# Designing an antibody Fv against a bacterial LysR-type protein

Let's begin with an aspartate. It sits beside small alanines on a helix lined with glutamates and arginines, part of the binding site on our target, a bacterial HTH LysR-type domain-containing protein.

Here is the target: MKPKIHVMLCDDIGERFFGEGPCRLLHRIEETGSLRAAAQAMGLSYSKALRMVKRAEKELGFALTRKTIGGRGGGGSTLTDEARNFMERYEAYRDACVQTDRELYYKFFPGER

And here is our starting Fv: VH: QVQLVQSGAEVKKPGSSVKVSCKASGGIRRVRQLSWVRQAPGQGLEWMGWIYPVVGYTNYAQKFQGRVIITADESSNTAYMELNSLKSEDTAVYYCAKSLPYYSDSRYYSSLGALDIWGQGTMVTVSS VL: DIVLTQTPLSLPVSLGDQASISCRSSQSLVDSYDNTILHWYLQKPGQSPKLLIYKVSNRYSGVPDRFSGSGSGTDFTLKISRVEAEDLGVYFCSQAVQPPPQTFGAGTKLELK

Binder residues carry the prefix VH or VL, and residues without one belong to the target. Numbering runs sequentially along each chain and follows no antibody scheme. Every structure here is predicted, and every change in binding is computed rather than measured.

## Step 1: VL S32T

VL S32T is predicted to be damaging. The serine, in CDR-L1, hydrogen-bonds to the backbone of target P3 and rests against K4. With threonine, the complex cannot be modelled reliably. The extra methyl may crowd this spot, but we can only guess. The starting design remains the running best.

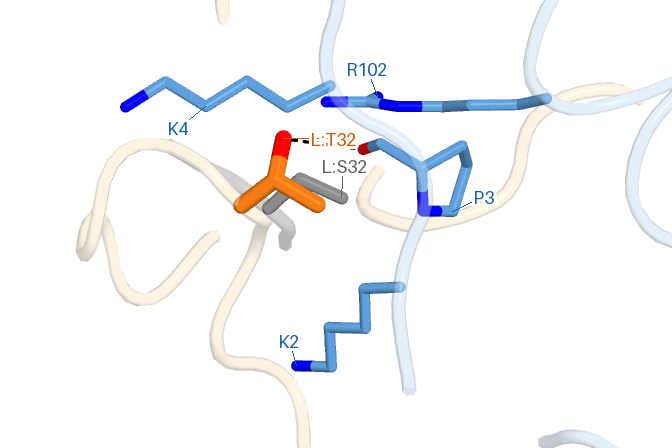
VL S32T is shown with the old side chain in gray, the new one in orange, and target K2, P3, K4 and R102 in blue. In every panel, a dashed line is a polar contact in that particular model; the text counts only contacts that most of the models share.

## Step 2: VH P101K

VH P101K gives a better predicted binder. This CDR-H3 proline has no lasting contact with the target, whereas lysine forms a salt bridge to E88. VH Y103 also picks up H27 and E91, although VH Y52 leaves A92 and VH V54 leaves R89. A long, positive side chain plausibly suits this acidic patch, and removing proline may let the loop adjust. We carry the lysine forward.

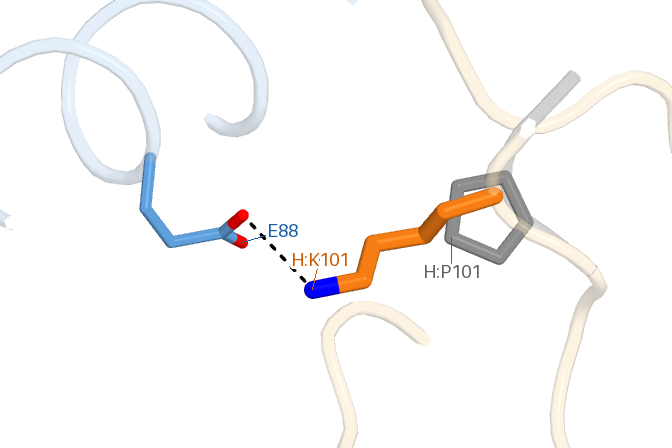
VH P101K appears beside target E88.

## Step 3: VL S32W

VL S32W is computed to be unfavorable. Tryptophan spreads across target K2, P3, D101, R102, Y105 and Y106, but the serine's hydrogen bond to P3 disappears, as does the backbone bond from VL V30 to K2. Broader packing apparently cannot repay those polar bonds, so serine stays.

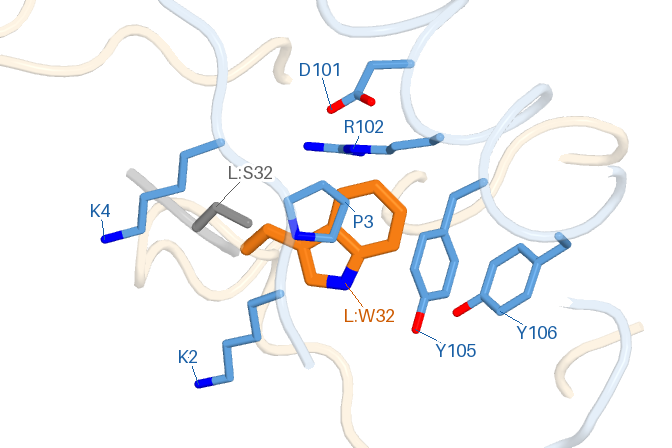
VL S32W is drawn among target K2, P3, K4, D101, R102, Y105 and Y106.

## Step 4: VH Y57M

VH Y57M is predicted to be tolerated, with no real gain. Methionine preserves this CDR-H2 position's packing against target A96 but lacks the hydroxyl that bonds to T100. Meanwhile, VH D105 gains a salt bridge to R28. Either the lost bond matters little or the changes offset each other. We keep tyrosine.

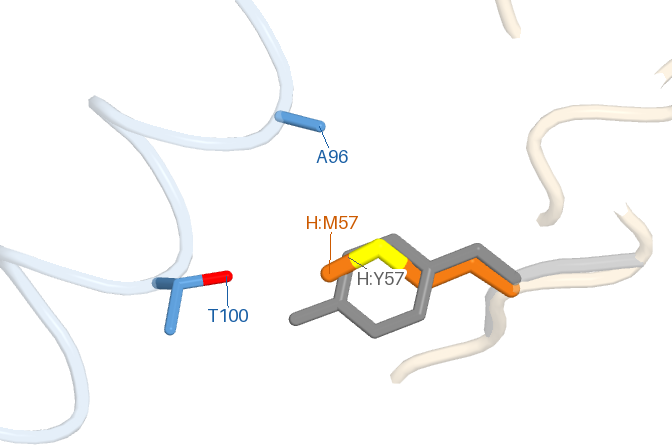
VH Y57M is shown with target A96 and T100.

## Step 5: VH R32L

With VH R32L, we get a poorer predicted binder. The CDR-H1 arginine forms salt bridges to both E88 and E91 of the target. Leucine lies against A92 and D95 but has no charge to offer, and VH K101 loses its bridge too. VH R29 pairs with E88 instead, seemingly without making up the difference. Arginine stays.

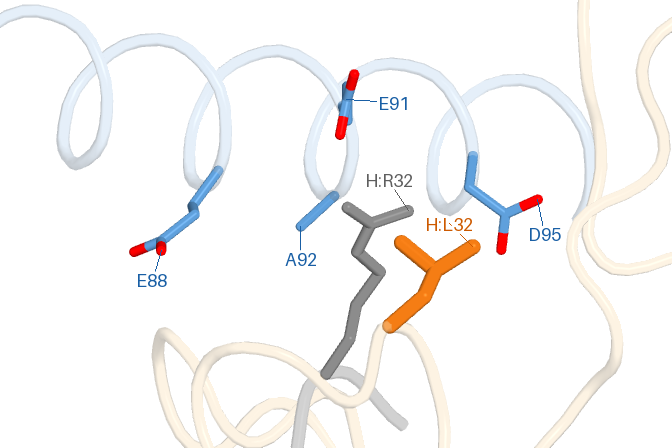
VH R32L faces target E88, E91, A92 and D95.

## Step 6: VH Y108S

VH Y108S is computed to be roughly neutral. The CDR-H3 tyrosine leans on target R94, while the smaller serine only grazes E20. Elsewhere, VH Y52 bonds to Q99 and VH D105 pairs with R28, but VH Y103 loses its bond to E91 and VL P99 comes away from R102. These trades may cancel, and the running best stands.

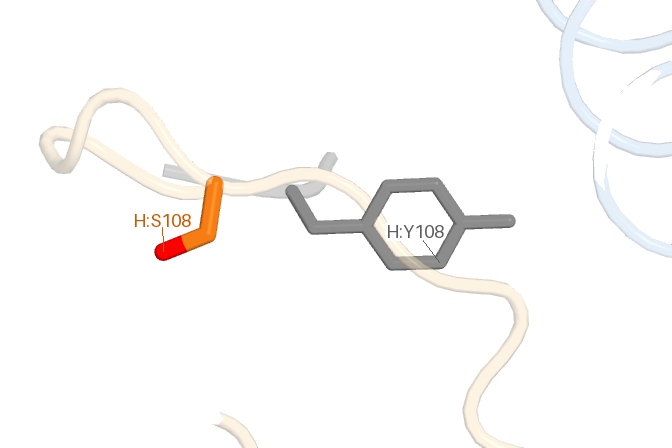
VH Y108S is shown with the old binder laid onto the new pose and no target residue near enough to draw.

## Step 7: VH N59D

VH N59D is predicted to be damaging. Asparagine's amide hydrogen-bonds to target E103, whereas aspartate, with nearly the same shape, puts a negative charge next to that glutamate. Repulsion is the likely cost, and VH Y103 also loses its hold on H27 and E91. We retain asparagine.

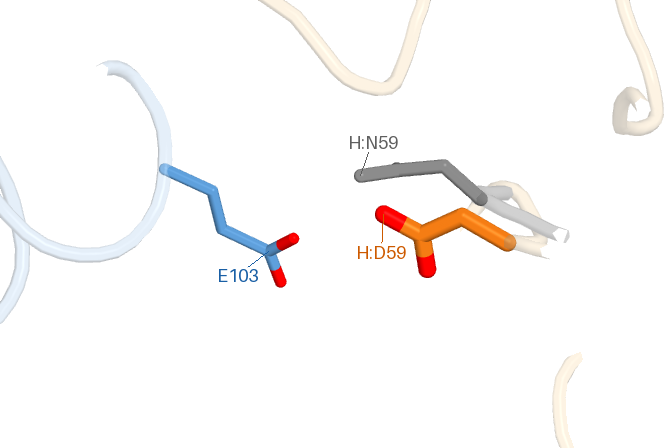
VH N59D appears next to target E103.

## Step 8: VH V54I + VH R107S

Together, VH V54I + VH R107S are predicted to be advantageous. In CDR-H2, isoleucine reaches target R89, which the shorter valine no longer holds. In CDR-H3, serine replaces an arginine that only brushes E20 and R24, and makes no stable contact itself. VH D105 gains a salt bridge to R28, and the VL A96 backbone bonds to R102.

Added packing could help, as could less positive charge near R24, but we cannot separate the two. Both mutations enter the running best.

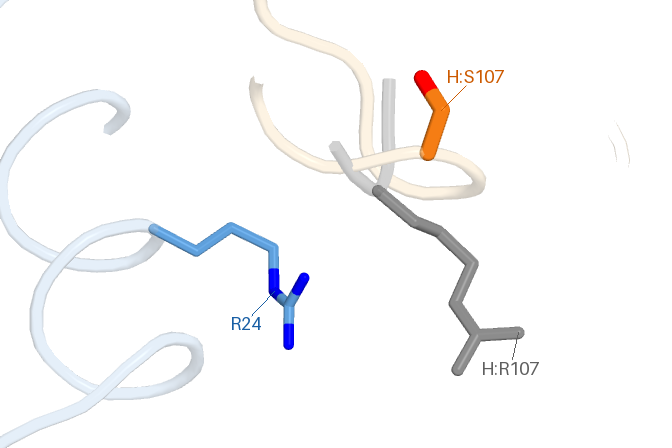
VH R107S is drawn with target R24.

## Step 9: VH V55A

VH V55A is computed to be favorable. Valine only skims target R89, and alanine has no persistent contact, so this position's own contacts don't explain the result. VH Y108 does gain a hydrogen bond to E91, perhaps because the loops settle differently. We carry alanine forward.

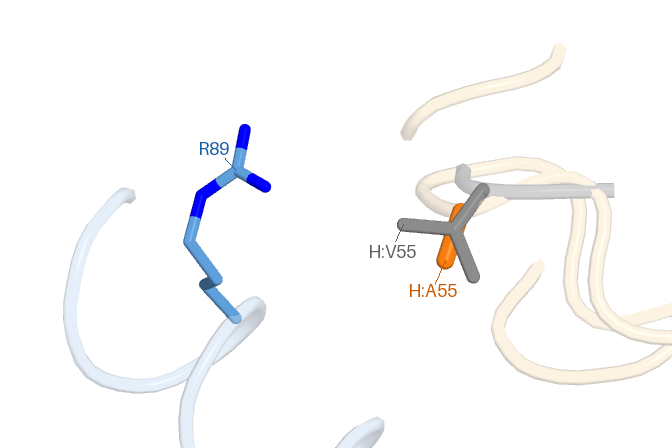
VH V55A is shown near target R89.

## Step 10: VH R32G + VH Y52F

VH R32G + VH Y52F makes a poorer predicted binder. Glycine gives up the salt bridges to target E88 and E91. Phenylalanine keeps the ring against A92, D95 and A96 but cannot hydrogen-bond to D95. CDR-H3 also loses polar links to E88, R24 and R94, while VH Q33 and VH W50 gain bonds to Q99.

Step 5 makes the missing arginine a suspect, though the hydroxyl may count too. We take neither mutation.

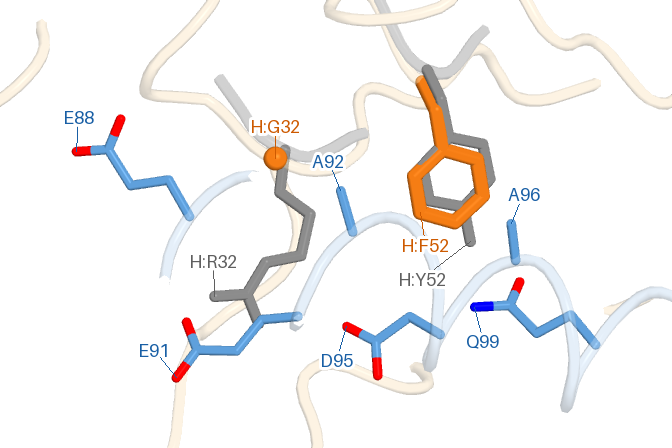
VH R32G + VH Y52F appear with target E88, E91, A92, D95, A96 and Q99.

## Step 11: VH R32E + VL S32N

VH R32E + VL S32N is predicted to be severely damaging. Glutamate replaces the arginine's salt bridges with a negative charge close to target E91 and D95. On VL, asparagine bonds to D101 and touches P3, but drops the bond to its backbone. Charge reversal against an acidic surface probably hurts, although the loss belongs to the pair. Both are discarded.

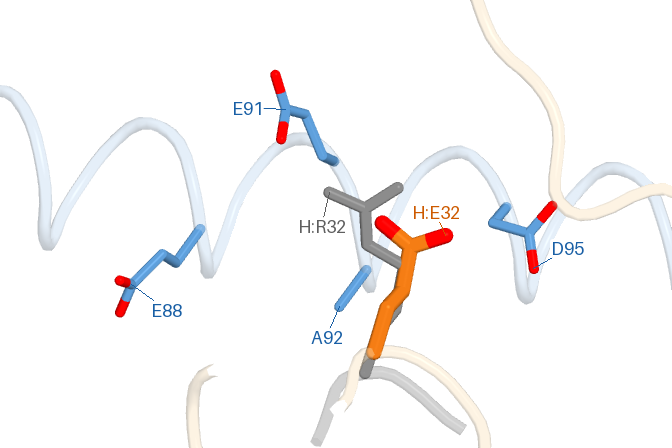
VH R32E is drawn against target E88, E91, A92 and D95.

## Step 12: VL V30E + VL I37L

The pair VL V30E + VL I37L is predicted to be tolerated, leaving things about level. You might expect glutamate to pair with target K2, yet it hardly reaches that lysine, and the earlier backbone bond is gone. Leucine just brushes R102, and VL Q98 loses its bond to Y106. The contacts don't show why this costs so little. The running best is unchanged.

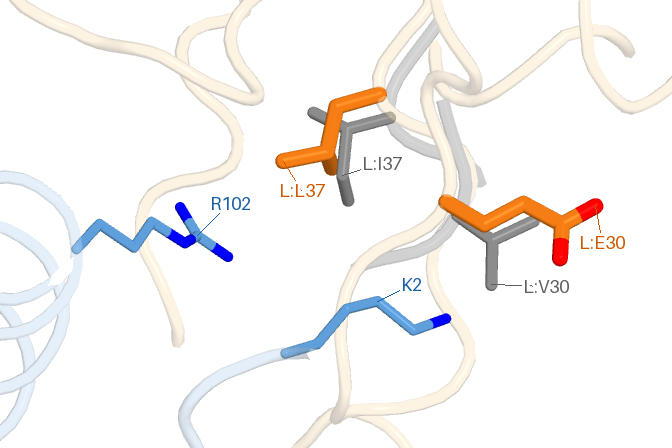
VL V30E + VL I37L are shown with target K2 and R102.

## Step 13: VH Y52R + VH Y57E

VH Y52R + VH Y57E is computed to be strongly unfavorable. Between them, the tyrosines cover target A92, D95 and A96 and hydrogen-bond to D95 and T100. Their replacements yield no trustworthy model of the complex. Presumably, flexible charged side chains are a poor cover for an alanine patch. Both tyrosines stay.

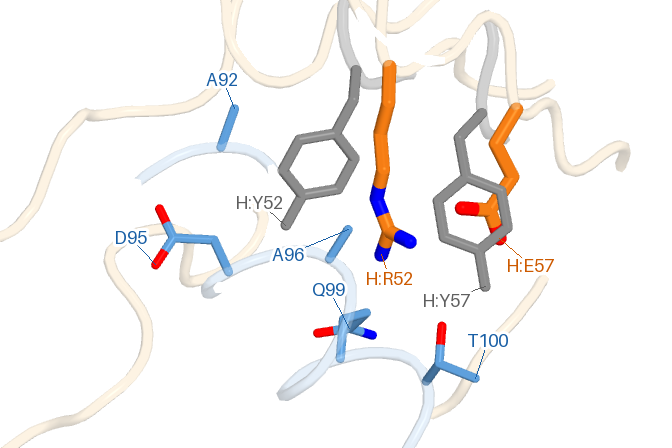
VH Y52R + VH Y57E appear alongside target A92, D95, A96, Q99 and T100.

## Step 14: VL V56A

VL V56A leaves predicted binding about the same. Neither side chain at this CDR-L2 position engages the target, which fits the result, although VL Q98 loses contact with Y106. We stay with valine.

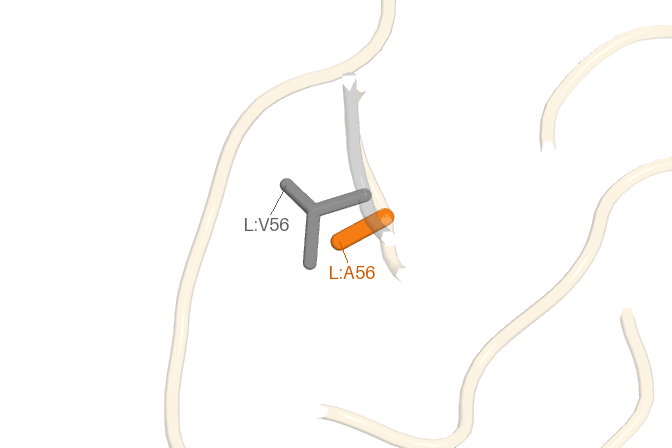
VL V56A is shown with no target residue close enough to include.

## Step 15: VH Y52H

VH Y52H produces a far poorer predicted binder. Here the tyrosine that covers target A92, D95 and A96 changes alone, and the Fv can no longer be placed with confidence. Histidine is aromatic too, but being smaller and more polar, it may neither cover the alanines nor reach D95 as the hydroxyl does. We keep tyrosine.

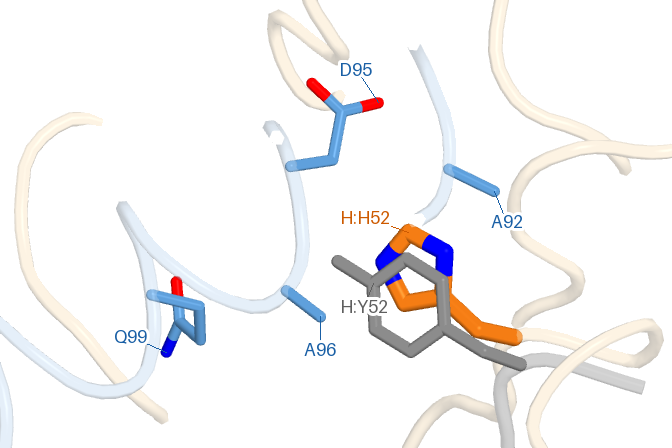
VH Y52H is drawn with target A92, D95, A96 and Q99.

## Step 16: VL Y33R

VL Y33R is computed to be unfavorable. Arginine preserves the bond to the target's I5 backbone and the contact with V98, but loses the packing against K4. A lysine is plausibly a better neighbor for a ring than for another positive charge. Farther away, despite new bonds to Q99, VH loses contacts with D95, T100 and C23, and VH R32 ends up near the positive R94. Tyrosine stays.

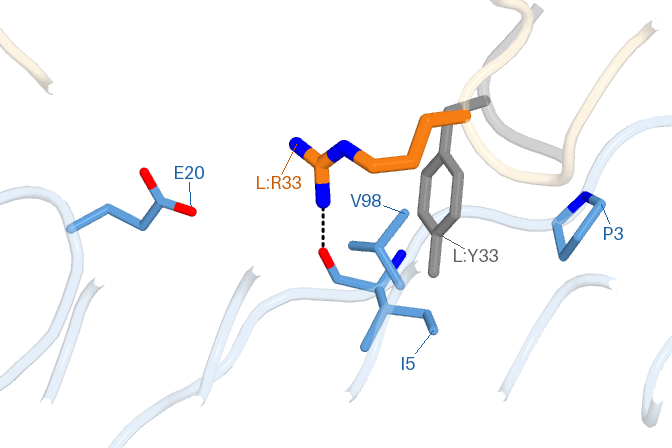
VL Y33R appears with target P3, I5, E20 and V98, with the old binder laid onto the new pose.

## The resulting design

Our overall best carries VH V54I + VH V55A + VH P101K + VH R107S. It is a far better predicted binder than the start, and its interface is modelled with confidence.

Here is its sequence: VH: QVQLVQSGAEVKKPGSSVKVSCKASGGIRRVRQLSWVRQAPGQGLEWMGWIYPIAGYTNYAQKFQGRVIITADESSNTAYMELNSLKSEDTAVYYCAKSLKYYSDSSYYSSLGALDIWGQGTMVTVSS VL: DIVLTQTPLSLPVSLGDQASISCRSSQSLVDSYDNTILHWYLQKPGQSPKLLIYKVSNRYSGVPDRFSGSGSGTDFTLKISRVEAEDLGVYFCSQAVQPPPQTFGAGTKLELK

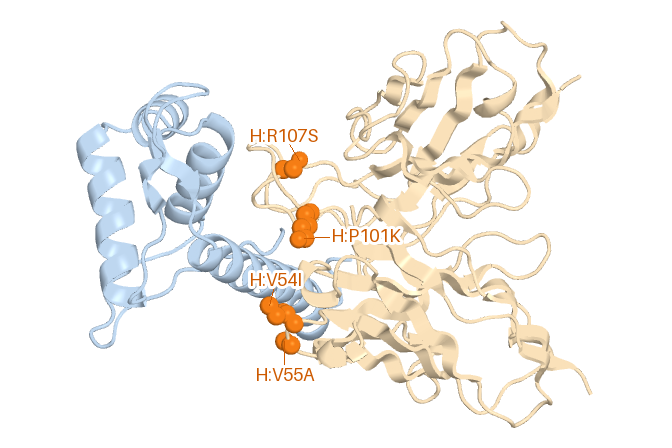
The whole complex shows the target in pale blue, the binder in pale orange, and side chains that differ from the start as orange spheres.

## What this target wants

So what do the predictions favor? First, positive charge against the target's acidic patch: arginine at VH 32 for E88 and E91, and lysine at VH 101 for E88. Next comes tyrosine at VH 52, covering A92 and A96 and bonding to D95, the aspartate we began with. VH 57 accepts tyrosine or methionine, while VH 59 prefers a neutral amide beside E103.

Around that core, the predictions favor a small alanine at VH 55 and, as a pair, isoleucine at VH 54 with serine at VH 107. Along the target's N-terminal segment, they favor serine at VL 32 and tyrosine at VL 33, both bonding to its backbone.

They argue against removing or reversing the charge at VH 32, putting an acid beside E103, trading VH Y52 for histidine, charging both VH 52 and VH 57, enlarging VL S32, or placing arginine at VL 33.